Target, cysteine dioxygenase from Brevibacillus: MIVEEIRNAFAILTEPTPSKIKEVLSRLPLSADAFASCMPSSDGLPYGREVLFRTNDVEIVLIYLPPGHESAPHDHGSSFGWEYVLQGEMMNINHSVIPGSSRAPAYVSVQETMSVASGQVYFIEKGQIHAIRNGGQTPVISLNVYSPPLSGCKEYRISPDCLLPETESTGKGAAP

Starting design, a 78-residue minibinder: MEDSLNSYLKTFGSEEQRRRTREYRRRRREYRERLRSGSGDLDELRRRFEEYRRKFLKHYDKDTDEFFRKYREFFRRV

Here is the predicted structure of the unmutated complex.
């Protein structure tokens, strides 16, 4: 039922903007329980991922992220998106390419972390490199809407030289 | 808050990759502390750590690339 409501709401949407997609999401009766019959499995996989619906203009994905898990840093090709958190608290960890990284996949390092609570939305910018993490003790579930449909997403290497909590940024004499 | 690399390696990494990465980070932290303190032959310290780092990165990159290959078809099916 919920998947049909989503299909009907997005089927007539053409040339969607971030605002139009957010407005559609605000009208839908979204809850984790509504997706119980189609919840993707994470058995043997880093997390559960199921494409619920795709048009020429949008791709709609259900994410199941087990406790303690974190995705690889990745982009969304030429797409932007909305992450609607249905259950738990999703950590969005933004990364930047380390200057001078010429190999593919490039090295990235953490720039910013933003936590998104159940019932809230998070905007995924075109070109943004991010990872998702569940730092809690229960599954995090989100409904993600991308436009245009996902194509050409890339994954990135986390630099093992990332700053640790006690790391300094004084700049004097620092080595790699 | 657990850092991103630790969480990522818990999700995707092998026990050996996790162990190697923890050791690398510990030695890097010690290296940086010795640089701050200024004690000893700092040029030799730097040369030794950079050689170790280069060897570590060869394994690290190979493991990461294998992981990305392993899950490529998973992502392509969607």
């Amino acid at each position: 039922m919920i998947v049909e409501e989503i299909r009907n709401a997005f089927a007539i949407l053409t040339e969607p903007t971030p605002s139009k997609i957010k407005e559609v999401l605000s009208r839908l009766p979204l809850s984790a329980d509504a997706f119980a019959s189609c919840m993707p499995s994470s058995d043997g996989l880093p997390y559960g991922r199921e494409v619920l619906f795709r048009t020429n203009d949008v791709e709609i994905v259900l994410i199941y992220l087990p406790p303690g898990h974190e995705s690889a840093p990745h982009d969304h090709g030429s797409s932007f998106g909305w992450e609607y958190v249905l259950q738990g608290e999703m950590m969005n960890i933004n990364h930047s390419v380390i200057p001078g990284s010429s190999r593919a996949p490039a090295y990235v390092s953490v720039q910013e972390t933003m936590s998104v609570a159940s019932g809230q939305v998070y905007f995924i910018e075109k070109g943004q490199i991010h990872a998702i993490r569940n730092g809690g003790q229960t599954p995090v579930i989100s409904l993600n809407v991308y436009s245009p449909p996902l194509s050409g997403c890339k994954e990135y290497r986390i630099s093992p030289d990332c700053l640790l909590p006690e790391t300094e940024s004084t700049g004097k004499g620092a080595a790699p | 808050m657990e850092d991103s690399l630790n969480s990522y390696l818990k999700t995707f990494g092998s026990e050996e990759q996790r162990r190697r990465t923890r050791e690398y980070r510990r030695r890097r932290r010690e290296y940086r502390e010795r640089l701050r303190s200024g004690s000893g032959d700092l040029d030799e310290l730097r040369r030794r750590f950079e050689e170790y780092r280069r060897k570590f990165l060869k394994h690290y990159d190979k493991d990461t690339d294998e992981f990305f290959r392993k899950y490529r078809e998973f992502f392509r099916r969607v």

The site consists mostly of target loops and strands. Binder helix 1 lies against target Glu70, Ala72 and Arg133, while helices 2 and 3 meet around target Pro160 and Asp161. Helix 3 continues past target Arg157 and Glu155 to Leu45 and Pro46. All structures and binding effects here come from computation, not measurement. Each design is built on and compared with the baseline, the best design so far.

## Design 1: R28L and R48K

The R28L and R48K variant's predicted affinity appears higher than the starting design's. In helix 2, binder Arg28 forms a salt bridge with target Asp161. Leu28 gives this up but packs against both Asp161 and target Leu163. Binder position 48 has no steady contact before or after, so the new hydrophobic packing is the likelier cause, though neither edit is tested alone. Both are carried forward.

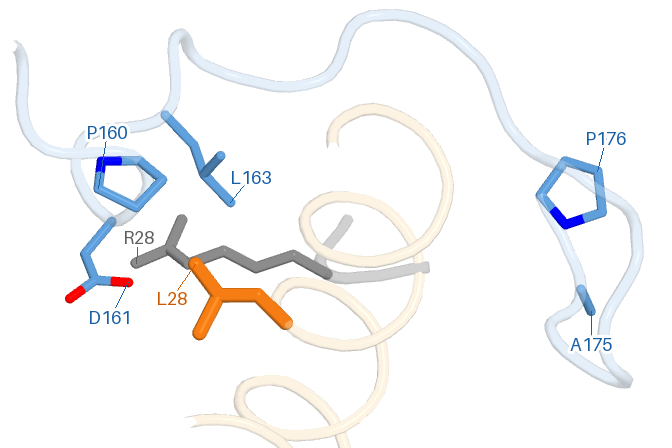
R28L near target Pro160, Asp161 and Leu163, with the old side chain gray, the new one orange and target residues blue. The close-ups each come from a single predicted structure, whose polar contacts are dashed; the discussion ignores those that don't recur across predictions.

## Design 2: E2I and L5K

With E2I and L5K, affinity is predicted to fall sharply. Binder Glu2 loses its salt bridge to target Arg133, and Leu5 its packing against target Ile158 and Pro160. Neither replacement holds a contact, and the binder shifts. Isoleucine cannot pair with a charge, and lysine probably suits the nonpolar patch poorly. The baseline stands.

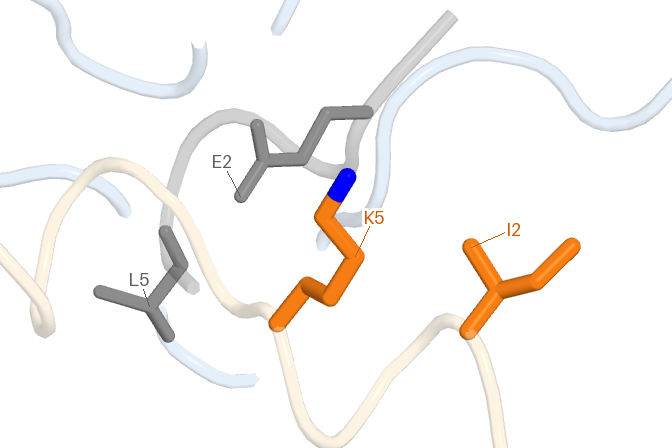
L5K and E2I, with the old binder laid onto the new pose.

## Design 3: D61V and F74I

The next edits are D61V and F74I. They hurt predicted binding. In helix 3, binder Val61 still rests against target Arg157, but lacks Asp61's salt bridge to it and hydrogen bond to target Tyr107. Binder Ile74 touches target Leu45 as Phe74 does, which points to the lost polar bonds as the cause. Neither edit is kept.

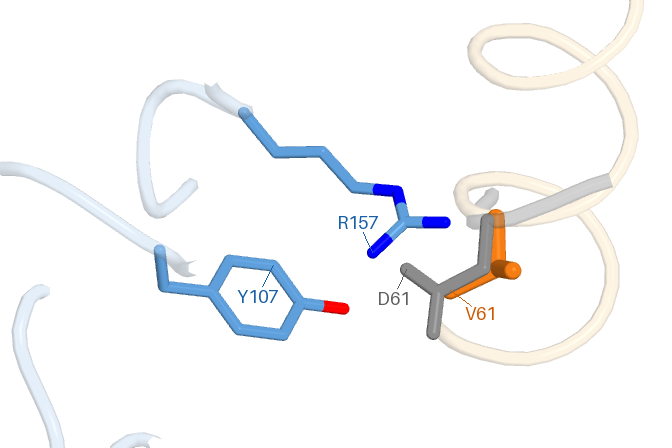
D61V beside target Tyr107 and Arg157.

## Design 4: F68K and F74W

What F68K and F74W do is reduce modelled binding. Binder Phe68, in helix 3, lies against target Ala72, Pro105, Glu155 and Tyr156, whereas Lys68 only hydrogen-bonds to the Tyr156 backbone. Binder Trp74 keeps target Leu45 and also reaches Arg49. A positive charge near target Arg157 may be unfavorable, as may the tryptophan's bulk. Both edits are dropped.

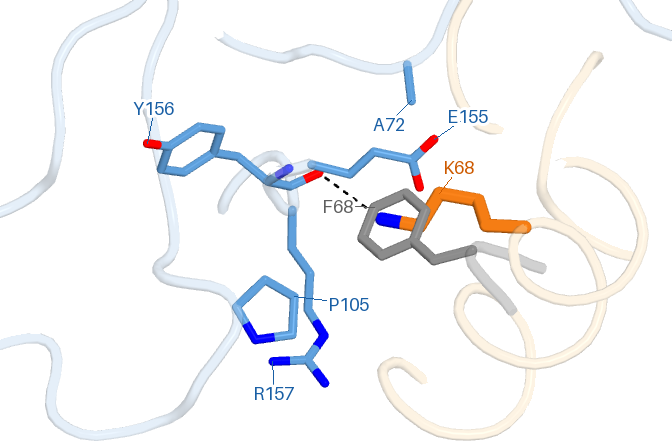
F68K among target Ala72, Pro105, Glu155, Tyr156 and Arg157.

## Design 5: R53I and F68L

R53I and F68L, applied to the baseline, yield a much looser predicted binder. The variant cannot be placed reliably, so its contacts are unknown. Isoleucine cannot reproduce the salt bridge from binder Arg53 to target Asp161, and leucine may fit differently where binder Phe68 meets target Tyr156. The baseline is unchanged.

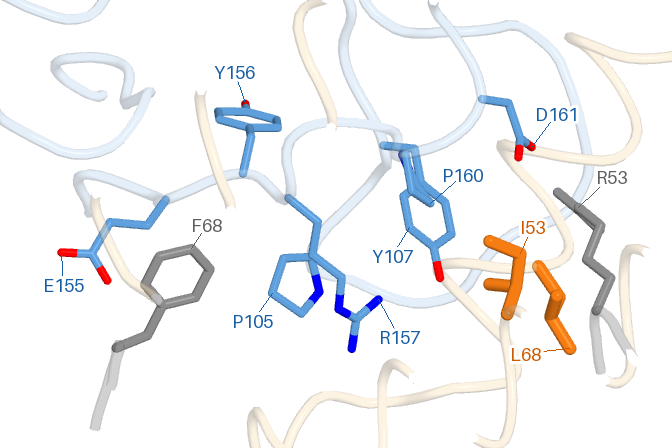
F68L and R53I laid onto the earlier pose, near target Glu155, Tyr156, Pro160 and Asp161.

## Design 6: Y24F and F75G

The Y24F and F75G variant's computed affinity is far below the baseline's. Binder Phe24 still packs against target Pro160 but lacks the hydroxyl through which Tyr24 bonds to target Asp161. Binder Gly75 loses Phe75's contacts with target Tyr47 and Arg49, and glycine may also loosen the end of helix 3. Either loss could dominate, and neither edit is retained.

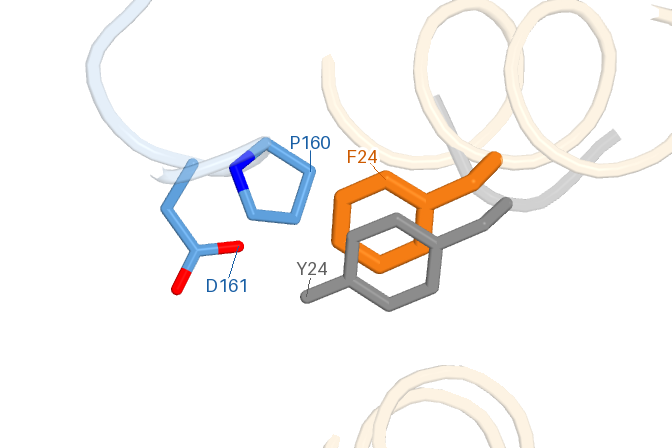
Y24F beside target Pro160 and Asp161.

## Design 7: S7E and L28R

With S7E and L28R, affinity is expected to decrease greatly. Binder Glu7 trades serine's hydrogen bonds to target Glu70 and Arg133 for a salt bridge with Arg133. Binder Arg28 regains its bridge to target Asp161 but leaves Leu163, and the pose moves. Repulsion from target Glu70 and lost leucine packing may outweigh the new charge pairs. The baseline stays.

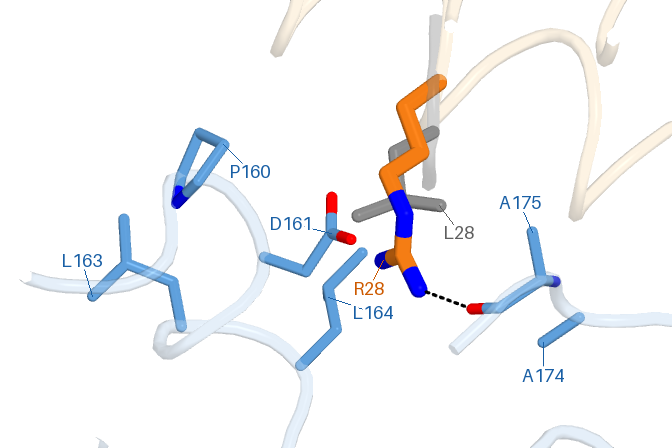
L28R near target Asp161, Leu163 and Leu164.

## Design 8: E2N and F68W

This design carries E2N and F68W. The pair weakens predicted binding. Binder Asn2 loses the salt bridge to target Arg133 and merely grazes Leu164. Binder Trp68 keeps target Ala72 and Glu155 but not Pro105 or Tyr156, suggesting that the larger ring fits less well. Both edits are set aside.

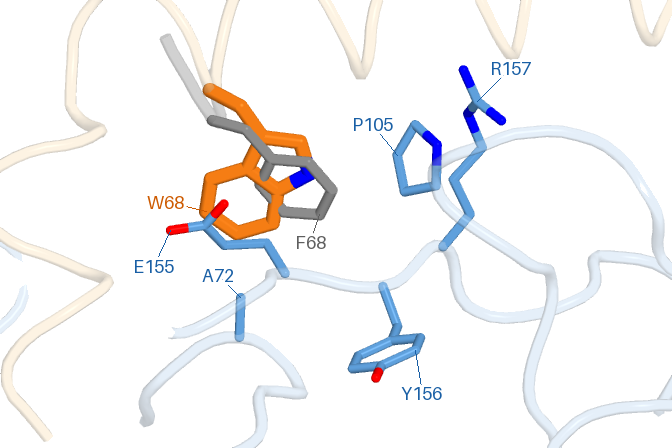
F68W among target Ala72, Pro105, Glu155 and Tyr156.

## Design 9: M1L and D65Y

The effect of M1L and D65Y is a large drop in modelled binding, with no dependable pose. Binder Met1 only brushes target Leu164 in the baseline, whereas binder Asp65 forms a salt bridge with target Arg157. Removing that charge from helix 3 is the more plausible cause. Neither edit is carried forward.

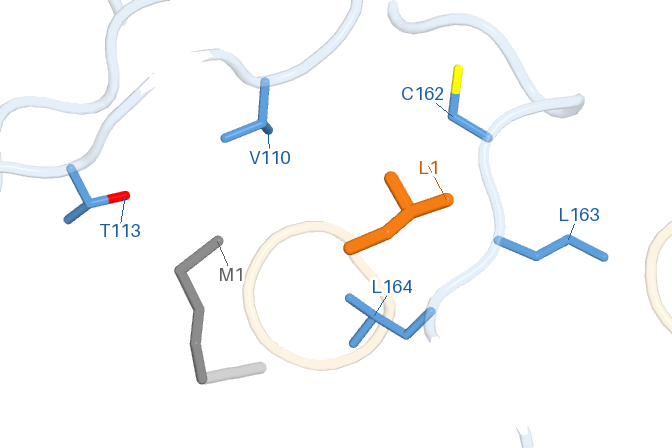
M1L laid onto the earlier pose, near target Cys162, Leu163 and Leu164.

## Design 10: R53H and F68Y

Applying R53H and F68Y gives a far weaker binder in the prediction. Binder His53 scarcely reaches target Asp161, so the salt bridge disappears. Binder Tyr68 loses target Pro105 but keeps the ring's other contacts and bonds to the target Tyr156 backbone. The shorter, mostly neutral histidine is therefore the stronger suspect. The baseline holds.

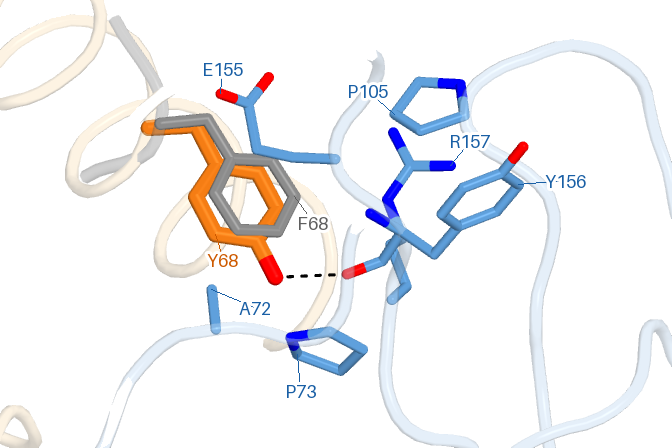
F68Y among target Ala72, Pro73, Pro105, Glu155 and Tyr156.

## Design 11: R29K and D65F

For the R29K and D65F variant, predicted affinity is much lower than the baseline's, and no trustworthy pose emerges. In the baseline, binder Arg29 packs against target Leu163 and pairs with Glu166. Lysine preserves that charge, while binder Phe65 cannot pair with target Arg157. This again implicates Asp65 without isolating it, and both edits are discarded.

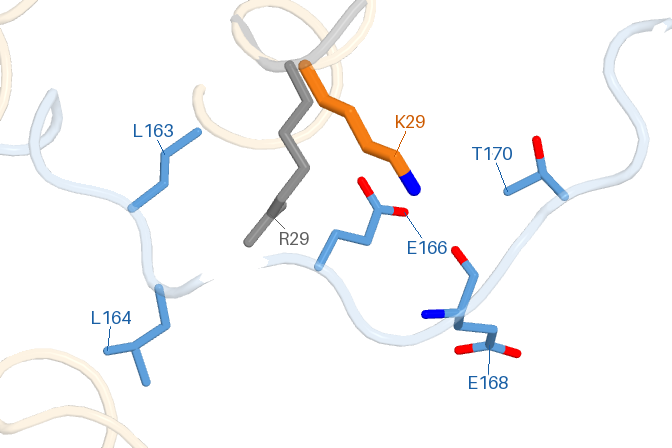
R29K laid onto the earlier pose, near target Leu163, Leu164 and Glu166.

## Design 12: R53A and D61L

Given R53A and D61L, affinity is predicted to drop steeply. The variant's placement is too uncertain to show contacts. The edits remove the binder charges that pair with target Asp161 and Arg157, respectively, and the result agrees with earlier designs that disturb either pairing. The baseline remains.

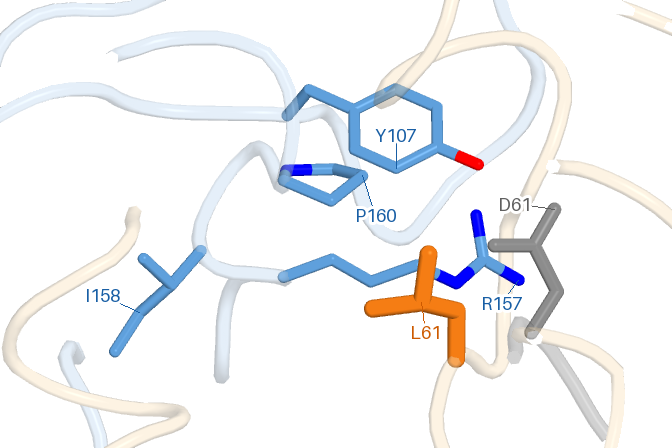
D61L laid onto the earlier pose, near target Tyr107 and Arg157.

## Design 13: F68H and F74N

Here the edits are F68H and F74N. They help predicted binding. Binder His68 keeps target Ala72, Glu155 and Tyr156 but loses Pro105, and binder Asn74 still touches target Leu45. Binder Tyr8 and Asp61 gain packing against target Pro73 and Tyr107, respectively. A smaller, polar side chain may suit the surroundings of target Glu155, though the contacts do not clearly explain the gain. Both edits join the baseline.

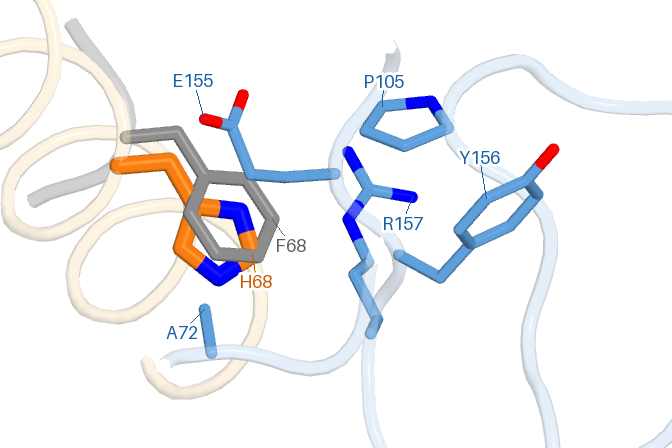
F68H among target Ala72, Pro105, Glu155 and Tyr156.

## Design 14: M1D and H68N

What M1D and H68N do is leave computed binding about as it was. Binder Asp1 loses only a glancing contact with target Leu164. Binder Asn68 leaves target Ala72 but stays against Glu155 and hydrogen-bonds to the Tyr156 backbone, so a ring seems dispensable here. The baseline keeps Met1 and His68.

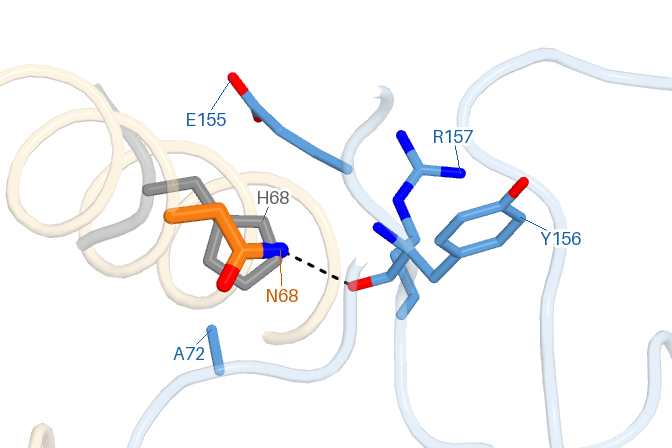
H68N beside target Ala72, Glu155 and Tyr156.

## Design 15: R25V and R72Y

R25V and R72Y, applied to the baseline, yield a much looser modelled binder. Binder Arg25 hydrogen-bonds to the backbone of target Pro160 and Cys162, which valine's side chain cannot do. Binder Tyr72 hardly meets target Glu155, the salt-bridge partner of Arg72. The pose shifts, and binder Leu28 and Arg29 come off target Leu163, suggesting that one or both arginines help seat the binder. Neither edit is kept.

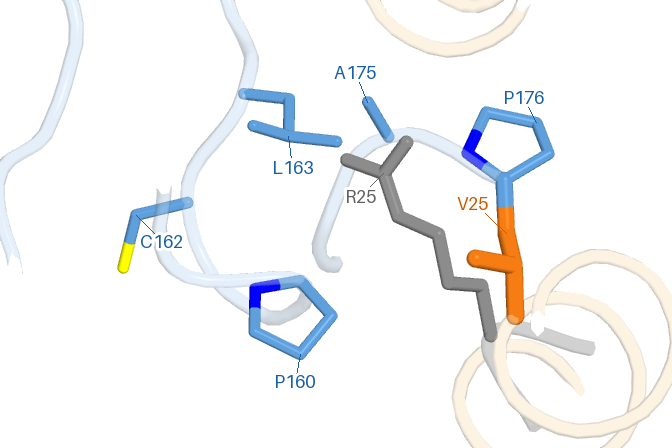
R25V near target Pro160, Cys162 and Leu163.

## The final design and the target's preferences

Design 13 is the best overall. It carries R28L, R48K, F68H and F74N, and is predicted to bind far better than the starting design.

Final sequence: MEDSLNSYLKTFGSEEQRRRTREYRRRLREYRERLRSGSGDLDELRRKFEEYRRKFLKHYDKDTDEFHRKYRENFRRV

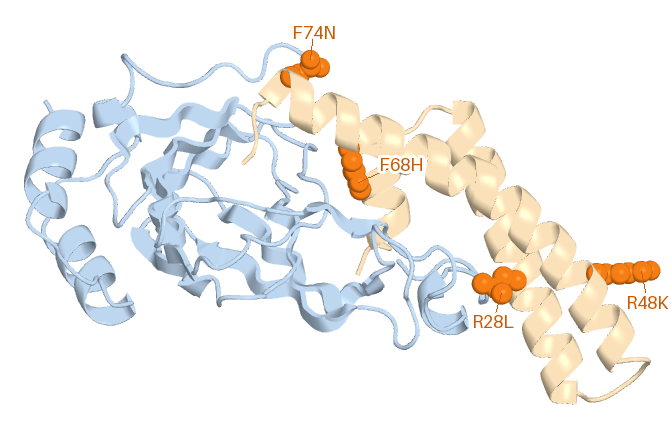
The final complex, with the target pale blue, the binder pale orange and side chains that differ from the start as orange spheres.

Because the edits come in pairs, preferences at single positions are inferences. The predictions favor matched charges along the target stretch from Glu155 to Asp161: binder Arg72 for Glu155, binder Asp61 and Asp65 for Arg157, and binder Arg53 for Asp161. They also favor binder Glu2 and a small, neutral Ser7 near target Arg133, and the hydrogen-bond donors Tyr24 and Arg25 on binder helix 2.

Nonpolar side chains are favored where they can pack: binder Leu5 against target Ile158 and Pro160, binder Leu28 against target Leu163, and binder Phe75 against target Tyr47. At binder position 68, histidine and asparagine fare about equally, both with Asn74 present.

The predictions argue against replacing the charge partners above with hydrophobic residues, putting a charge or glycine at the packing positions, or, less certainly, placing lysine or a larger ring at binder position 68.